# A nanobody interface on a C_GCAxxG_C_C family protein

The binder covered a mostly helical surface of a C_GCAxxG_C_C family protein from Desulfovibrionaceae, where nonpolar side chains lay alongside acidic and basic ones. The starting design was a 126-residue nanobody, numbered sequentially along its chain. All complexes were modeled, and the binding outcomes were predicted from them rather than measured.

Target sequence: MSCAQALATTYADLVGLREEQAKALASGFGLGMGRKQTCGALTVALMLSGLAGKGDACASLMDAFEKEMGSTQCAFFVDQFGYSRCRDLLRFVSRQLNERAFG

Starting binder: DVQLVESGGGLVQAGGSLRLSCAASGFSFRPFAMYWGRQAPGKGREWVSGIRWSDDDIAYASSVKGRFTISRDNAKNTLYLQMNNLKPEDTALYYCVKPRRIVIFPEDVDLDDDYWGQGTQVTVSS

A model of the two together, with the target as the first chain:
């Protein structure tokens, strides 16, 4: 299960998605949408924020991610660190979701 | 309000087994990782095991790995700990623990800020 899918399934009940739907929706966002672009965990976090009625704060989430993690782009992390930062990225994004939408 | 009610503790001889249960209420159970913690006499609180919602993402403290098995039943809002090959050093008050927030990994526990139940006593005689 990709990082994007792990995040989506974790919050699925809170946003009214079945686990299968959450996995399917997140499947295209792994490895920066297959092109090392925007981090899949971040894109899924934006989608979850939207479902929670907090979509208008998406720019703020993008800014916080870039400030704390250094970039929004998967290439930045993968090219420098491989996958060693994935858990830290997921932890950061989950904390942001909790603070902004679910907590 | 969050309620966590542990049961299944008792007195058991070394090498024996116990199965702990935790009935959870007052929150949506399925999306939260759940933990077992323990506190031995005269010691601080210790994380024992964690499980994410409904998959195989499980973590154990090294002192219990291979002997303890954590599980959950989301339909019954219940967390379990199967404890086998018990040792005197496993003697402790065992707690069901709910993280304050959703966490993505089962080892991400905050011993100071998470919700702890009242505990169930496990005493292992030699």
């Amino acid at each position: 299960m990709s990082c994007a899918q792990a995040l989506a399934t974790t919050y699925a009940d809170l946003v009214g998605l079945r686990e299968e739907q959450a996995k399917a929706l997140a499947s295209g966002f792994g490895l920066g949408m297959g092109r090392k672009q925007t981090c899949g965990a971040l894109t899924v976090a934006l989608m979850l924020s939207g479902l929670a009625g907090k979509g208008d704060a998406c720019a703020s989430l993008m800014d916080a991610f870039e400030k704390e993690m250094g970039s929004t782009q998967c290439a930045f992390f993968v090219d420098q660190f491989g996958y060693s930062r994935c858990r830290d990225l997921l932890r950061f994004v989950s904390r942001q979701l909790n603070e902004r939408a679910f907590g | 309000d969050v309620q966590l009610v542990e049961s299944g503790g008792g007195l058991v001889q070394a090498g024996g087994s116990l199965r702990l249960s935790c009935a959870a209420s007052g929150f949506s159970f399925r999306p939260f990782a759940m933990y077992w913690g323990r506190q031995a006499p005269g010691k601080g609180r210790e994380w024992v095991s964690g499980i994410r919602w409904s998959d195989d993402d499980i973590a154990y403290a090294s002192s219990v790995k291979g002997r303890f098995t954590i599980s959950r039943d989301n339909a019954k809002n219940t967390l379990y700990l199967q404890m086998n090959n018990l040792k005197p050093e496993d003697t402790a008050l065992y707690y069901c623990v709910k993280p304050r927030r959703i966490v993505i990994f089962p080892e991400d526990v905050d011993l100071d800020d998470d919700y702890w139940g009242q505990g169930t006593q496990v005493t292992v005689s030699s």

## Contacts from CDR3 and CDR2

The first mutation, D108→E in CDR3, was predicted to be unfavorable to binding relative to the starting design. Binder D108 had rested against target R91 in a salt bridge. Glutamate kept the charge on a longer side chain, but the complex could not be modeled reliably, leaving the cause unclear.

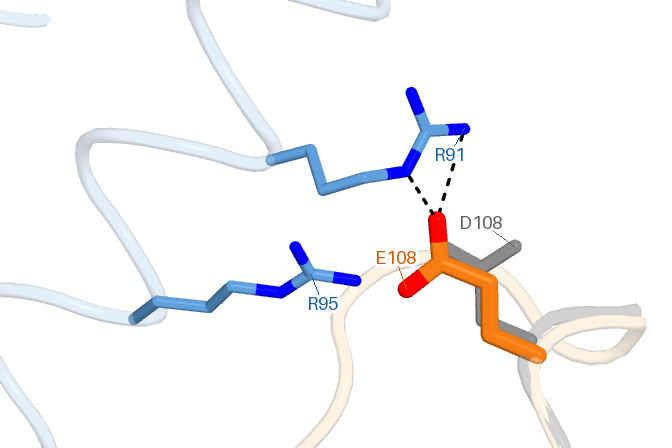
D108→E near target R91 and R95, with the old side chain gray, the new one orange and target residues blue. Here and below, any dashes link polar atoms that lie close in one sampled model; the text counts only contacts that most of the models share.

The W53→L variant, altered in CDR2, was computed to bind more tightly than the starting design and became the current lead. Tryptophan had lain against target T9 and E19, whereas leucine made no persistent contact. Removing a bulky ring may have let neighboring residues settle better.

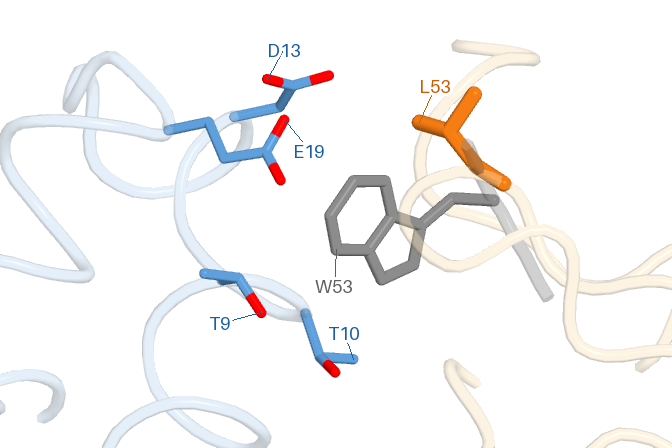
W53→L with target T9, T10, D13 and E19.

## CDR1 and the CDR3 loop

With S28→I in CDR1 and P106→I in CDR3, predicted engagement was enhanced, and both were carried forward. Unlike serine, binder I28 settled against target D13 and L14, while binder R30 gained a hydrogen bond to the backbone of target T9. Position 106 made no lasting contact before or after. Nonpolar packing on L14 was a plausible contributor, but the mutations were not tested separately.

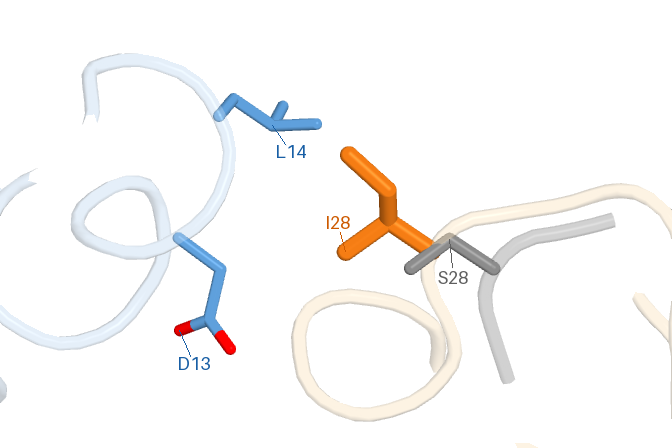
S28→I beside target D13 and L14.

Placed in the current lead, the CDR3 pair V103→T and F105→E appeared unfavorable to modeled binding. Binder V103 had grazed target T10, and threonine only brushed T10 and S94. Binder F105 had packed against target R87, L90 and R91. Glutamate instead formed salt bridges with those arginines, while binder E107 lost its own and D108 stopped packing on R91. The new charge may have displaced existing pairings while sacrificing nonpolar contact.

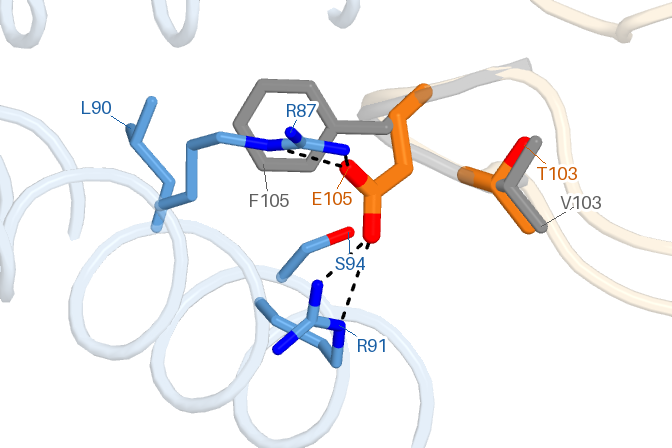
F105→E and V103→T with target R87, L90, R91 and S94.

The design carrying R101→D and I102→R, also in CDR3, was predicted to bind far less tightly than the current lead. Binder R101 had leaned on target N98 and hydrogen-bonded to the backbone of target N98 and G103. Binder I102 had contacted target Y11, with its own backbone bonded to N98. No dependable pose emerged, so the charge reversal, the lost hydrophobic side chain or both could have been responsible.

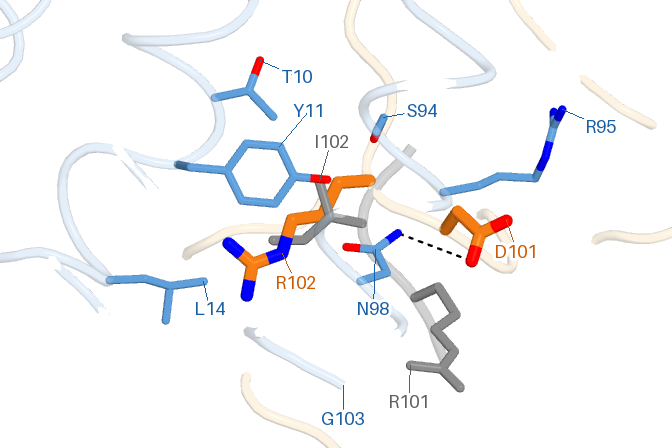
I102→R and R101→D with target T10, Y11, L14, S94, R95, N98 and G103.

## The target's acidic patch and the binder's periphery

When the binder took on R30→E in CDR1, its expected engagement was severely impaired. Arginine had packed against target D13, formed a salt bridge with it and hydrogen-bonded to the target T9 backbone. Glutamate put a negative charge beside D13, probably turning attraction into repulsion. Binder P31 also lost contact with D13, although binder L53 gained contact with T9.

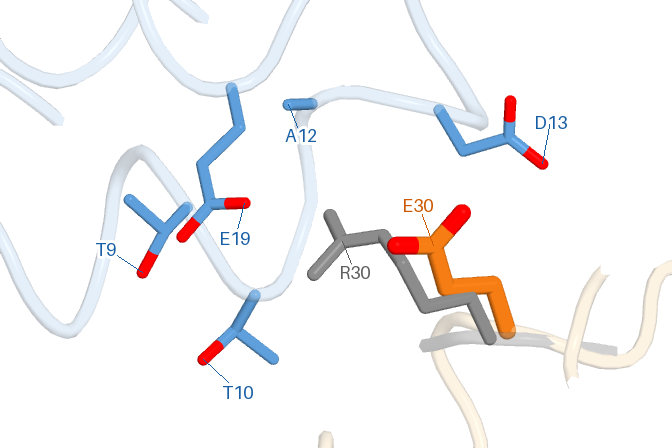
R30→E with target T9, T10, A12, D13 and E19.

D114→A in CDR3 was favorable to predicted binding and was kept in the current lead. Neither aspartate nor alanine touched the target consistently, so the contacts did not explain the gain.

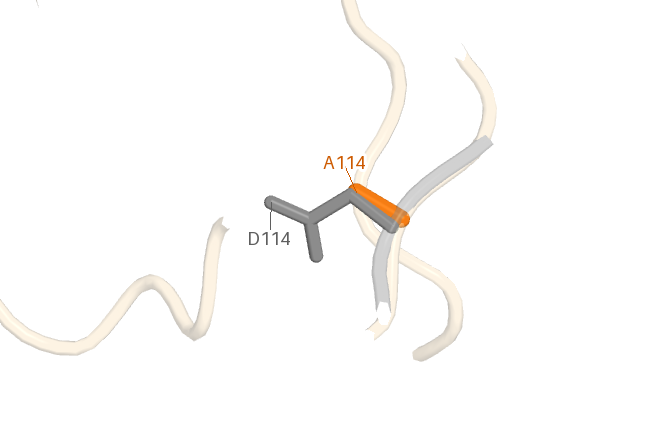
D114→A, with no target residue near enough to draw.

The R30→Q variant was computed to bind much more weakly than the current lead, in which binder R30 formed salt bridges with target D13 and E19. Glutamine still lay against D13 and hydrogen-bonded to the backbone of target T9 and D13, but could not form ion pairs. Packing of binder P31 on target D13 and binder L53 on target T10 also lapsed. Together with the glutamate result, this suggested that the positive charge mattered beyond hydrogen bonding alone.

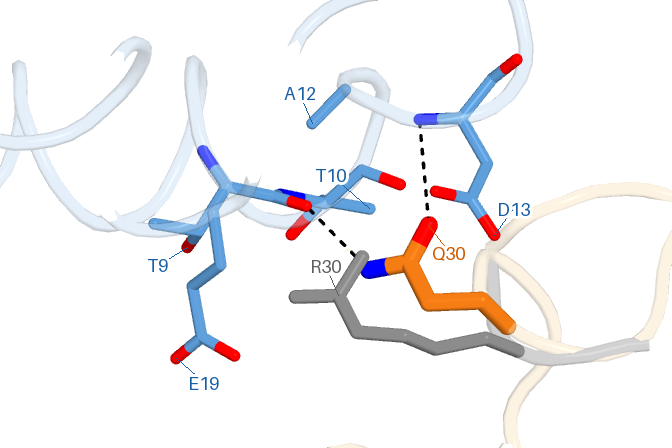
R30→Q with target T9, T10, A12, D13 and E19.

## The target's basic helix and N-terminal helix

With I28→V and D108→E together, modeled engagement was impaired. Valine preserved the contact with target L14. Glutamate kept aspartate's packing and salt bridge at target R91 and also paired with target R87 and R95. However, binder R30 lost its hold on target E19, and binder I104 no longer lay against R91. Extra salt bridges thus did not guarantee a better design.

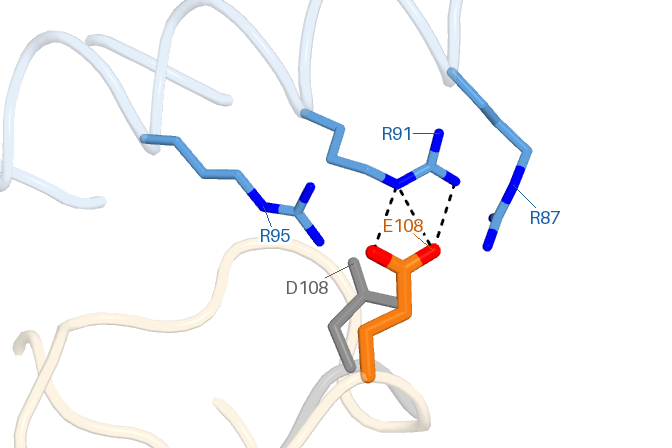
D108→E with target R87, R91 and R95.

Combining L53→Y with D108→Q appeared strongly unfavorable to predicted binding. Tyrosine exchanged leucine's packing on target T10 for a hydrogen bond to T9, while glutamine gave up the salt bridge and only skimmed target R91 and S94. Binder I102 gained contact with target L14, but binder R30 lost its T9 hydrogen bond and E19 packing, and binder I104 left R91. Added bulk at 53 and lost charge at 108 may both have contributed.

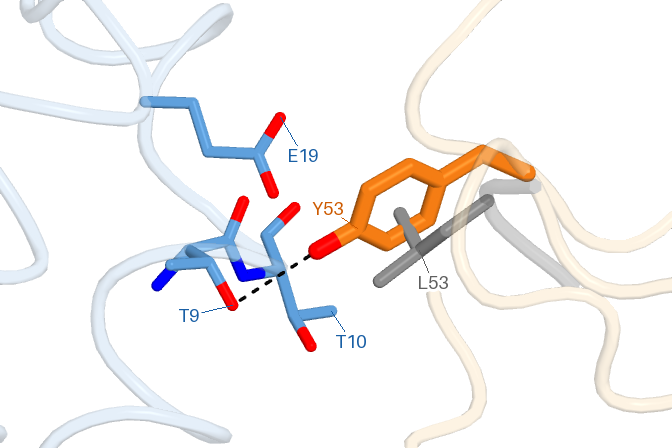
L53→Y with target T9, T10 and E19.

The D108→Y variant was predicted to bind less tightly than the current lead. Tyrosine still rested on target R91, but without the salt bridge. Binder I104 and F105 lost their packing on that arginine and E107 its ion pair, although binder I102 reached target L14. Aspartate may have helped organize the loop around R91.

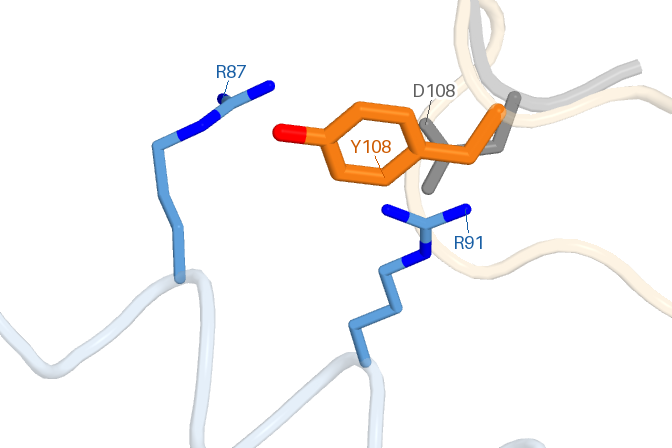
D108→Y beside target R87 and R91.

## Packing around target Y11, L14 and R91

Once P31→R in CDR1 and I102→L in CDR3 were introduced, expected engagement fell sharply. Proline had sat against target D13 and L14, and isoleucine against target Y11, with a backbone hydrogen bond to N98. The new pose was too uncertain to interpret, and neither mutation could be singled out.

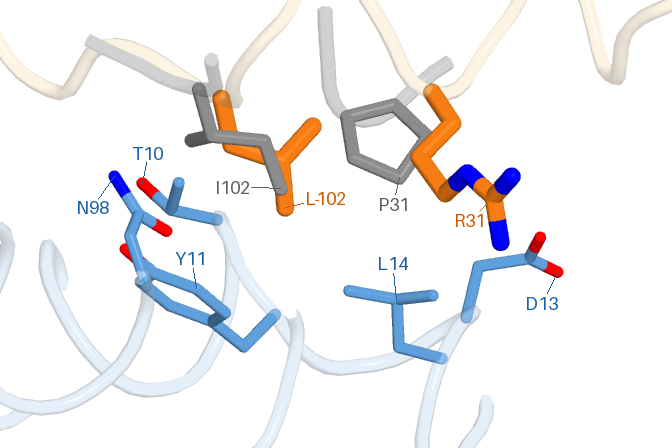
I102→L and P31→R with target T10, Y11, D13, L14 and N98.

I28→T seemed inconsequential for predicted binding, and the current lead retained isoleucine. Both side chains packed against target L14, suggesting that a compact, branched residue could serve here even with a hydroxyl group.

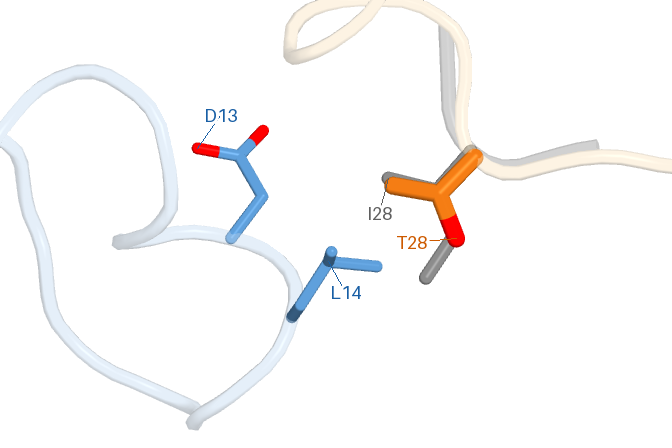
I28→T beside target D13 and L14.

The P31→L variant was modeled as binding far less tightly than the current lead. Leucine touched target D13 and L14 as proline had, but binder I28 lost L14, and binder R30 lost its hydrogen bond to target T9 and its packing on E19. Proline's small, rigid ring probably held CDR1 in a shape that positioned these neighbors.

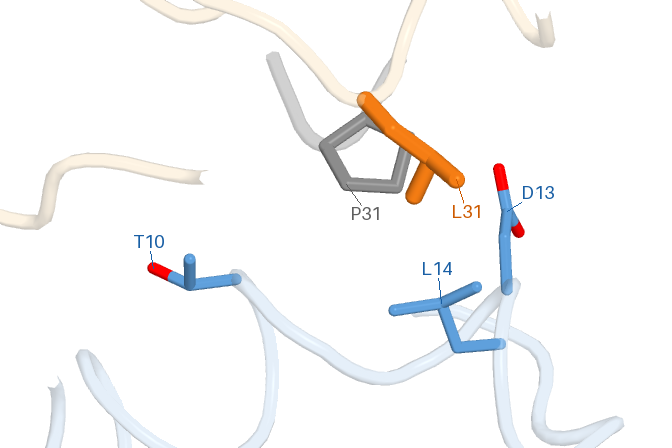
P31→L with target T10, D13 and L14.

With I28→F, the binder's computed engagement was impaired. Phenylalanine maintained the contact with target L14, while binder R30 stopped packing against target E19. Since threonine had been tolerated, the aromatic ring may have been too large for this site.

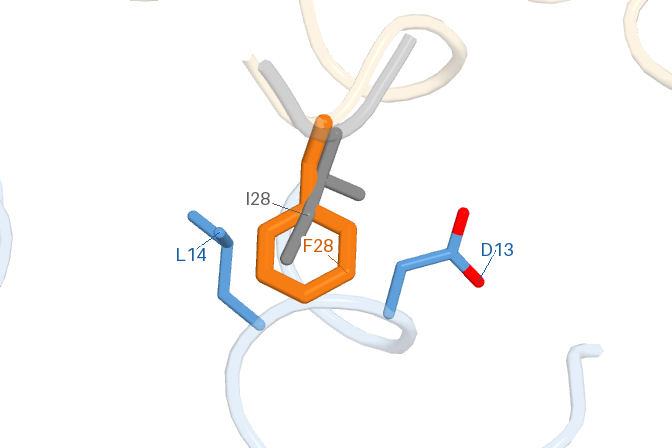
I28→F beside target D13 and L14.

In the current lead, D108→W was predicted to be unfavorable to binding. Aspartate's packing and salt bridge with target R91 disappeared, and tryptophan found no stable partner. Binder F105 lost contact with R91, E107 its salt bridge with target R87, and R30 its packing on target E19. Like tyrosine, this neutral ring appeared a poor substitute for a short acid.

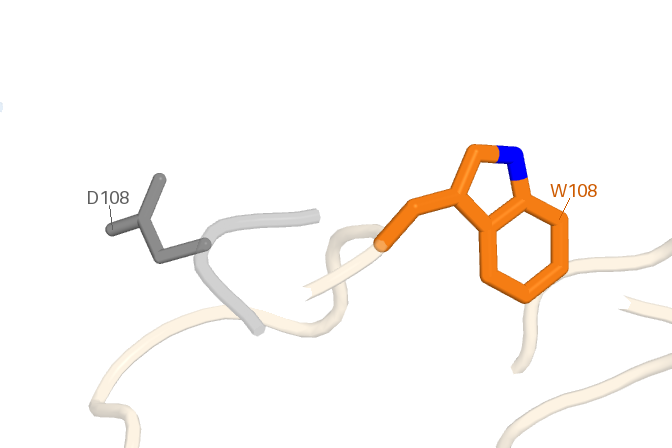
D108→W, with the old binder laid onto the new pose and no target residue near enough to draw.

## The assembled interface

The best design carried S28→I, W53→L, P106→I and D114→A. It was predicted to bind far better than the starting nanobody, with moderate confidence in the modeled interface.

Final binder: DVQLVESGGGLVQAGGSLRLSCAASGFIFRPFAMYWGRQAPGKGREWVSGIRLSDDDIAYASSVKGRFTISRDNAKNTLYLQMNNLKPEDTALYYCVKPRRIVIFIEDVDLDDAYWGQGTQVTVSS

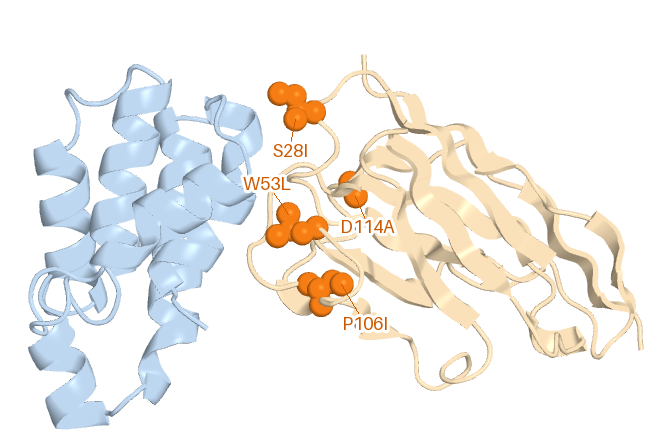
The final complex, with the target pale blue, the binder pale orange and the side chains that differ from the start as orange spheres.

On the target's acidic side, the predictions favored arginine at binder position 30 to pair with target D13 and E19, supported by proline at 31. They preferred a compact residue at 28, isoleucine or threonine, against target L14. Leucine was favored over tryptophan at 53, next to binder R52 and its hydrogen bond to target T10.

In CDR3, the favored design set R101 against target N98, I102 against Y11, I104 against L7, T10, L90, R91 and S94, and F105 against R87, L90 and R91. Evidence for binder positions 101, 102 and 105 came from paired mutations, and 104 was never varied. Binder E107 and D108 supplied negative charge to the target's arginines, with aspartate preferred at 108 even over glutamate. The predictions argued against neutralizing or reversing the charge at 30, replacing the proline at 31, and placing aromatic rings at 28, 53 or 108.